User: The target is a regulatory protein of the luxR family from Cytophagales, and the sequence shown may be one domain of it.
Target sequence: MNQFTATLPQNTIPLNQRERQFLQLACSELTYAQIADRMCVSPRTVDGYRENLFIRLNLKSRVVLALWAVKVGIVTL
Starting binder, an 89-residue minibinder: DYREEAENALEEMKAILELAKGASGSGIEDLFEEMEAEVEKIRELSEEVKKMPPEELKEAFYEFEDEAMPVLLKFMRVKKRLLEEEENQ
Every verdict on binding here comes from a computed score of a modelled interface, so neither structures nor outcomes are measured. The first step combines E65V, P70H and M76Y, all on the binder's helix 3. How does it fare?

Reply: It is strongly disfavored by the calculation, so the starting design remains the best design so far. There, binder E65 hydrogen-bonds to the backbone of target R62, P70 packs against target E29, and M76 sits among target L67, V70 and L77. With the three mutations, the model no longer places the binder with confidence. V65 can't replace the acid's charge beside R62, which may be part of the reason, but the three changes can't be separated.

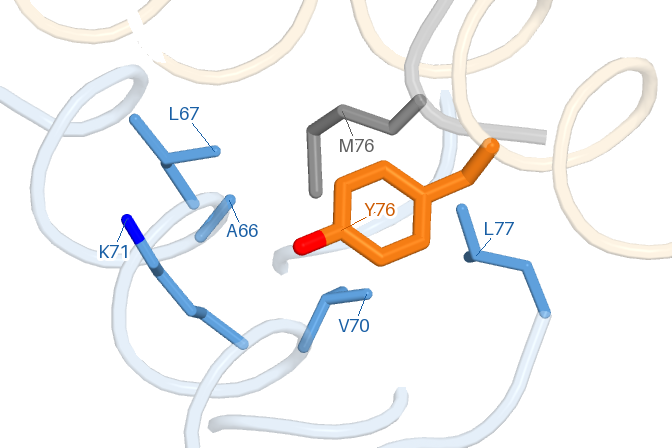
Close-up of M76Y near target L67, V70 and L77, with the old side chain in gray, the new one in orange and the target's residues in blue. Dashes in these pictures mark polar contacts in a single prediction; a bond that most other predictions lack is treated as absent in the text.

User: The next step is E11D, E65Q and R77F. E65Q keeps a polar side chain but drops the charge. Is that enough?

Reply: Predicted affinity falls a long way, and none of the three is kept. Binder E11 only grazes target N2, so E11D puts little at stake. E65 and R77 matter more in the model: E65 holds R62, and R77 lies against L77 at the target's end. Neither replacement has a reliable contact to show. Losing the negative charge next to R62 is a plausible contributor, though the blame can't be divided.

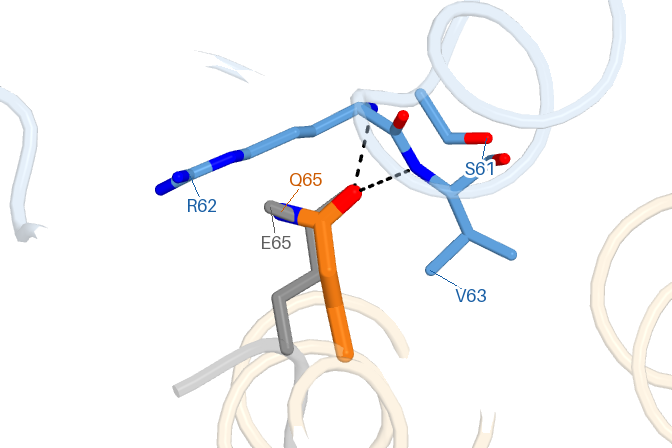
Close-up of E65Q near target S61, R62 and V63.

User: Now N8R and E12D on helix 1, with L73G on helix 3. What happens?

Reply: This is a poorer predicted binder, and the best design so far is unchanged. N8 packs on target F4, E12 hydrogen-bonds to target N2 and touches L67, and L73 covers target C27, S28 and E29. None of these contacts can be read with confidence in the variant. Glycine has no side chain to cover that patch, so L73G probably costs something, but the step doesn't isolate it.

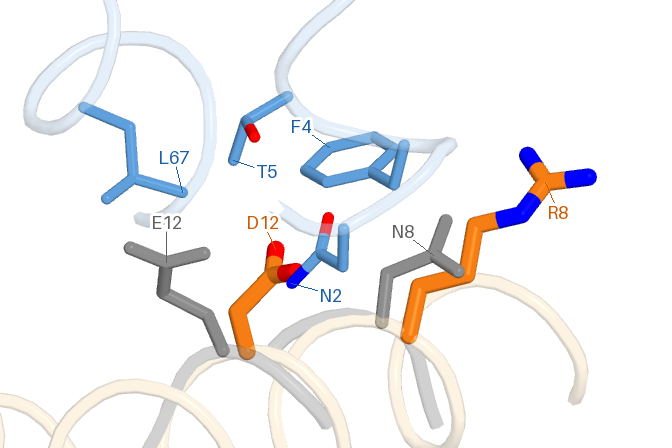
Close-up of N8R and E12D near target N2, F4 and L67.

User: A single mutation next: E5S, on helix 1. Could a small polar residue do the job there?

Reply: Not according to the prediction: E5S alone is disfavored by the calculation and is dropped. E5 packs on target K60 and S61 and hydrogen-bonds to S61. The model gives S5 no dependable contact. Serine is shorter and uncharged, so it likely gives up both reach and the attraction between an acid and the lysine.

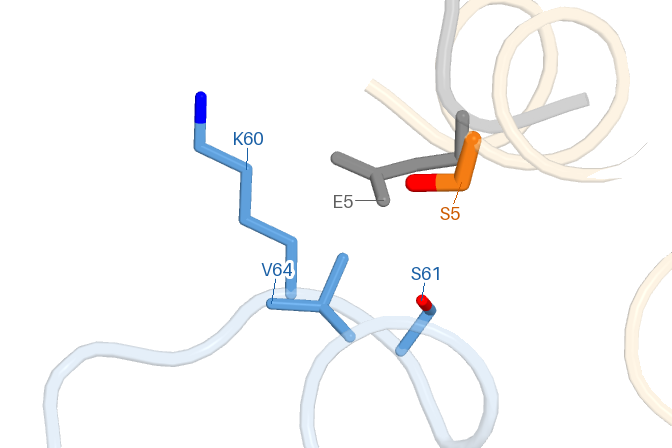
Close-up of E5S near target K60 and S61.

User: Then A9S and E11Q on helix 1, together with L72N on helix 3. Two of these put polar groups near target V63. Better or worse?

Reply: The trio is favored by the calculation, and all three mutations are carried forward. S9 touches V63 only lightly, where A9 packed on it; N72 still packs on V63, as L72 did; Q11 has no lasting contact. The larger changes are elsewhere: binder Y62 now packs on target Y32, E65 hydrogen-bonds to Y32, and D66 hydrogen-bonds to that residue's backbone. Some contacts go, including E5's hydrogen bond to S61 and E12's packing on L67. The new polar contacts around Y32 may explain the gain, but which mutation brings them is unknown.

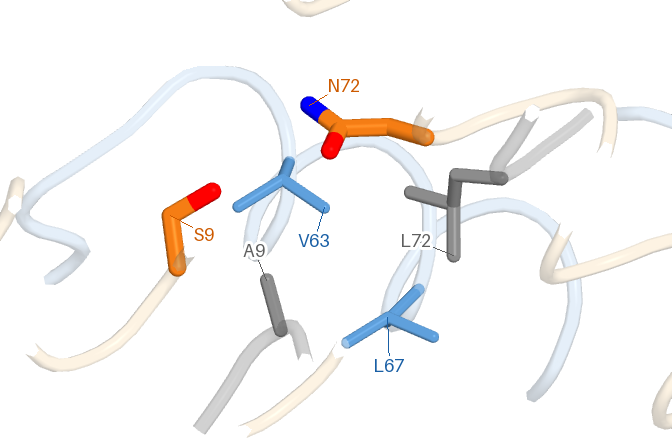
Close-up of A9S and L72N near target V63 and L67.

User: From there, E5D is paired with F75H, a helix 3 position with no steady target contact. What does the pair do?

Reply: Predicted affinity rises again, and both mutations stay. D5 still packs on target K60, as E5 did, so the acid is shortened without losing its partner. H75, like F75, touches nothing steadily. Around them, S9 now hydrogen-bonds to target S61 and packs on V63, and E12 regains L67, while Y62 loses a hydrogen bond to R50. Keeping a negative charge by K60 fits the result, but the contacts don't show what F75H contributes.

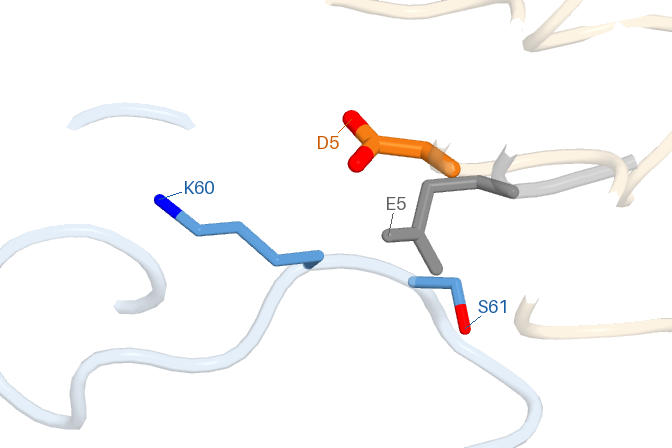
Close-up of E5D near target K60 and S61.

User: Next come K58E, D66V and M69Q, all on helix 3. How does the best design so far take them?

Reply: Badly: this is a far poorer predicted binder, and nothing is kept. K58 forms salt bridges with target D47 and E51. D66 has one with target R62, along with a hydrogen bond to the backbone of Y32 and packing on T31. M69 packs on C27, R62 and V63. The variant has no trustworthy placement for any of them. K58E sets a negative charge facing two acids and D66V removes one facing an arginine, so lost charge pairing is a reasonable suspicion, with no way to apportion it.

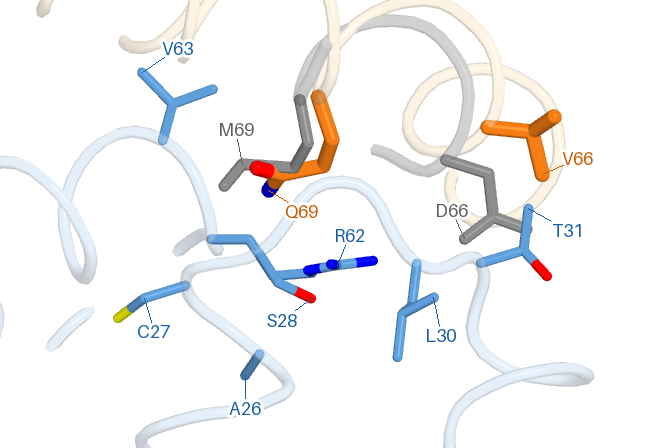
Close-up of D66V and M69Q near target C27, T31, R62 and V63.

User: M69 comes up again, this time alone: M69I. It is still hydrophobic, so is it tolerated?

Reply: No. It is heavily disfavored by the calculation, and M69 stays. Since this is the only change, the drop belongs to it. M69 spans target C27, R62 and V63, and the model has no confident contact for I69. Isoleucine is shorter and branched, so it probably can't stretch across the same patch, even though it is just as greasy.

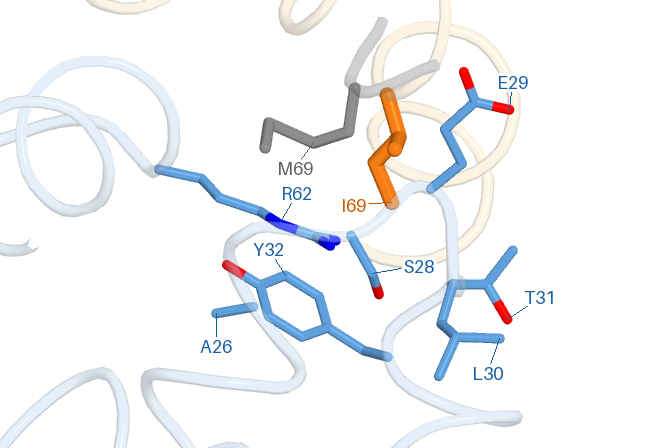
Close-up of M69I near target S28, E29 and R62.

User: Now M13I on helix 1, with F61I and P70R on helix 3. What is the verdict?

Reply: Predicted affinity falls sharply, and the three mutations are discarded. Before the change, M13 packs on target V63, F61 on target S61 and P70 on target E29. Afterward none of those contacts is firm. An arginine near E29 might look attractive on charge alone, yet the combination doesn't profit from it. Swapping the flat ring of F61 for a smaller side chain may hurt, but the step can't show which mutation does the damage.

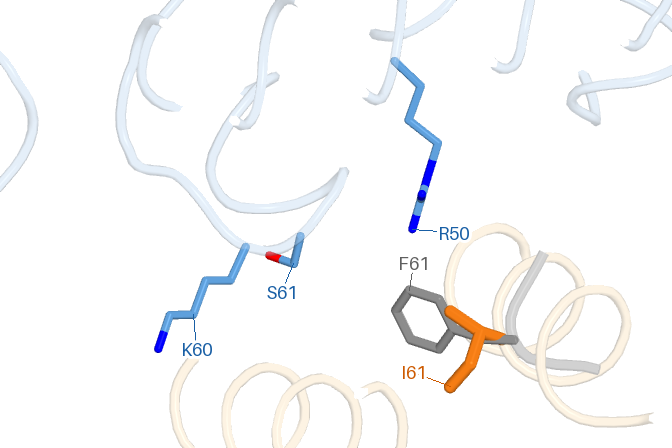
Close-up of F61I near target K60 and S61.

User: Next are E12K on helix 1 and F61Y and D66I on helix 3. F61Y at least keeps the ring. Does that rescue the step?

Reply: It doesn't; the result is a much poorer predicted binder, and the best design so far stands. E12 packs on target L67, F61 on S61, and D66 pairs with R62 while also reaching T31 and the backbone of Y32. All of that becomes uncertain. D66I removes the charge that faces R62, a likely cost, though E12K and F61Y could share it.

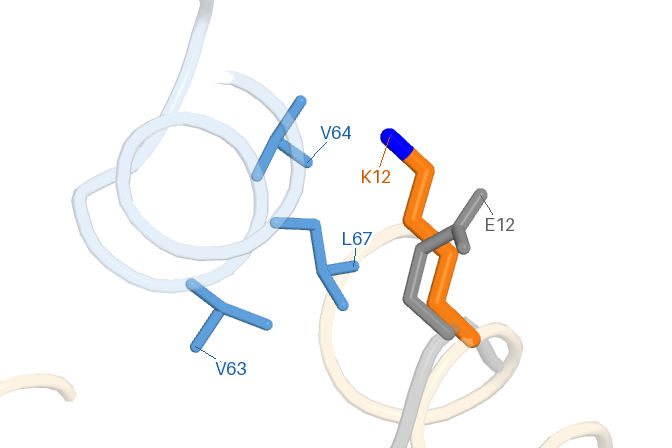
Close-up of E12K near target V63, V64 and L67.

User: E12 returns on its own, as E12I. A charged residue becomes a greasy one. What now?

Reply: E12I is a better predicted binder, and it is carried forward. E12 touched only L67 on the target; I12 packs on F4, V63 and L67. Binder I16 loses its own packing on L67, a small trade. With a single mutation the gain is clearly its own, and the likely reason is simple: a hydrophobic side chain suits a hydrophobic pocket better than a charged one.

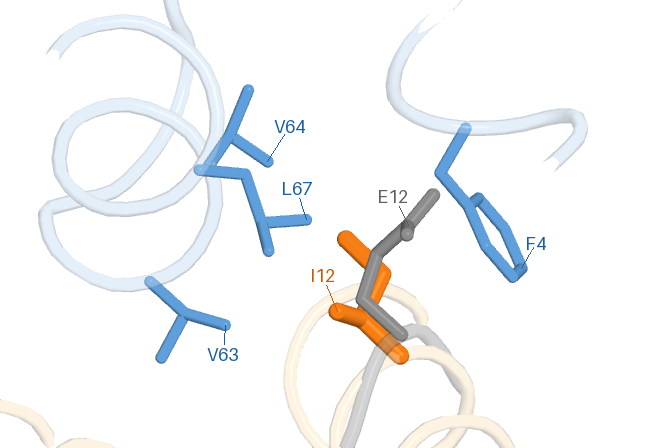
Close-up of E12I near target F4, V63 and L67.

User: The next step joins Y2N on helix 1 with Y62K and R77A on helix 3. Where does that lead?

Reply: To a large drop in predicted affinity, so all three are left out. Y2 barely meets target E51. Y62 does much more, packing on target Y32, D47 and R50 and hydrogen-bonding to D47, and R77 forms a salt bridge with E29 and packs on L77. The variant keeps none of this with confidence. K62 has no aromatic ring and A77 has neither charge nor length, so either could be costly.

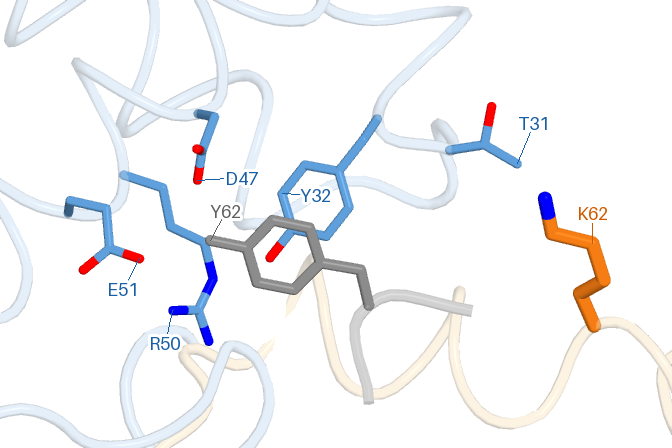
Close-up of Y62K near target Y32, D47 and R50.

User: M69I is tried again, now with I12 in place. Does the new background change the answer?

Reply: It is still disfavored by the calculation, though less severely than before. This time the model does place I69, and it packs only on target R62, whereas M69 also covers C27 and V63. That agrees with the idea that isoleucine spans too little of the patch. M69 is retained.

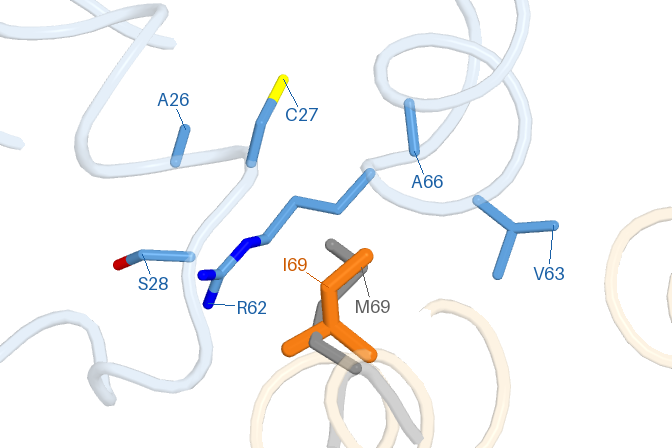
Close-up of M69I near target C27, R62 and V63.

User: And M69I together with M52L, a loop residue that has no steady target contact?

Reply: This pair is also a poorer predicted binder, and neither mutation is adopted. L52 stays away from the target, as M52 did. I69 again keeps R62 and misses C27 and V63. Binder E65 picks up packing on target S61, which evidently doesn't make up for the loss.

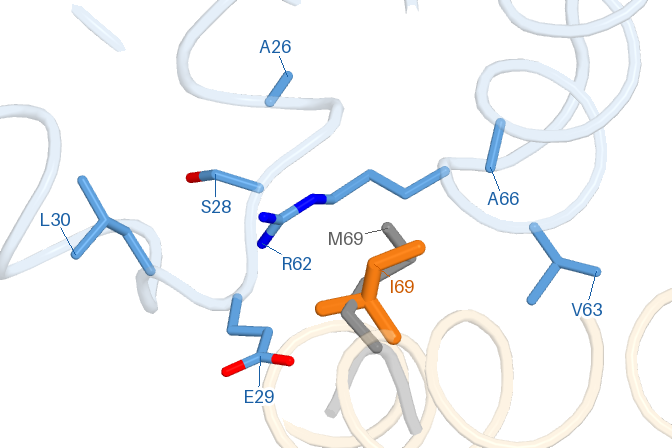
Close-up of M69I, from the pair with M52L, near target R62 and V63.

User: What about M69I with I16L on helix 1 and E86A near the end of helix 3?

Reply: Predicted affinity falls far this time, and the best design so far holds. I69 once more packs on R62 alone. I16 only brushed L67, L16 doesn't reach the target steadily, and position 86 has no steady contact either way. I12 also loses its packing on L67, which may add to the cost, but the contacts don't fully explain so large a drop.

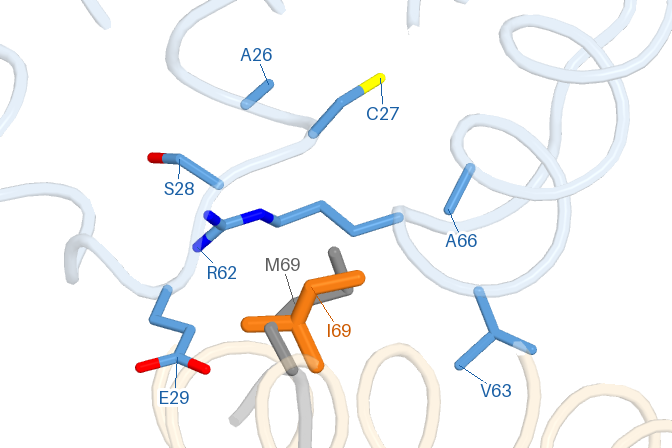
Close-up of M69I, from the step with I16L and E86A, near target C27, R62 and V63.

User: Then A15I on helix 1 with Y62H and L73M on helix 3. L73M looks like a mild change. How does the set do?

Reply: It is disfavored by the calculation, and no mutation is kept. M73 actually adds C27 to the S28 and E29 contacts of L73, and binder K80 gains contact with L77. Against that, H62 keeps Y32 and R50 but loses D47, both the packing and the hydrogen bond, and K58 loses its salt bridge with E51. Position 15 touches nothing steadily. The weaker hold on the target's acids may outweigh the gains, though the set doesn't isolate Y62H.

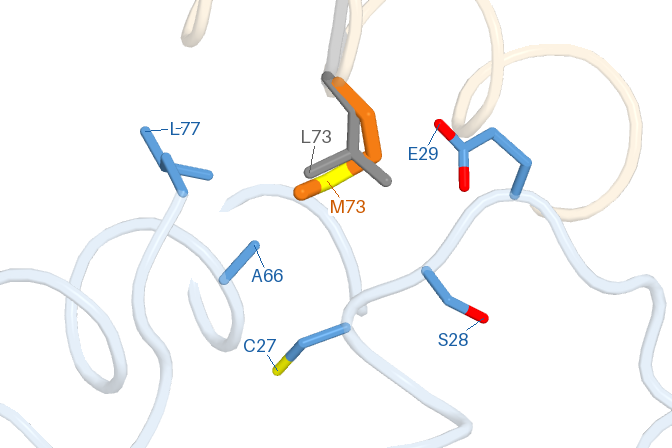
Close-up of L73M near target C27, S28 and E29.

User: Which design is the best overall, and what does it carry?

Reply: It is the one reached with E12I. It combines E5D, A9S, E11Q, E12I, L72N and F75H, and is predicted to bind far better than the start.
Final binder: DYREDAENSLQIMKAILELAKGASGSGIEDLFEEMEAEVEKIRELSEEVKKMPPEELKEAFYEFEDEAMPVNLKHMRVKKRLLEEEENQ

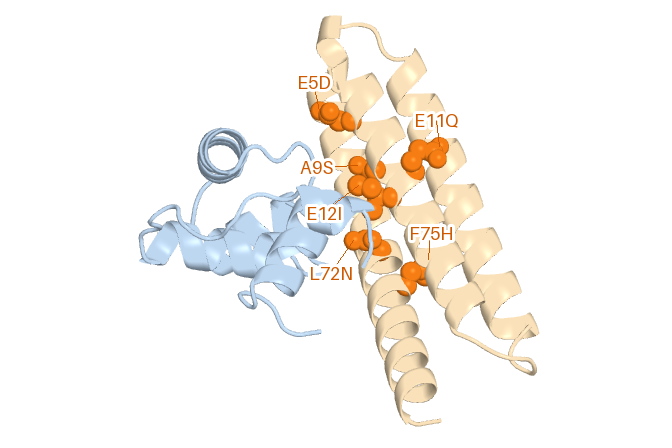
The whole final complex, with the target in pale blue, the binder in pale orange, and the side chains that differ from the start as orange spheres.

User: So what does this target want from a binder?

Reply: The predictions favor two helices doing different jobs. On helix 1, they favor a hydrophobic residue at position 12, against F4, V63 and L67; E12I shows this alone. M13 adds packing on V63. An acid suits position 5, near K60: serine alone is worse, while aspartate is accepted alongside F75H. Serine at position 9 can hydrogen-bond to S61, but its own share of the gain is unproven.

On helix 3, the clearest lesson is M69. Isoleucine loses in every attempt, twice as the only change, so a long, flexible hydrophobic side chain is favored across C27, R62 and V63. The rest is more tentative, because those mutations came in groups. The best design keeps K58 facing D47 and E51, E65 and D66 facing R62, and R77 facing E29, and every group that removes one of these charges does worse. It also keeps aromatic Y62 by Y32, D47 and R50, F61 on S61, and L73, P70 and M76 on their patches.

What the predictions advise against is reversing or erasing charge opposite a charged partner, leaving a charged residue in the F4, V63 and L67 pocket, and assuming that one hydrophobic side chain can stand in for another.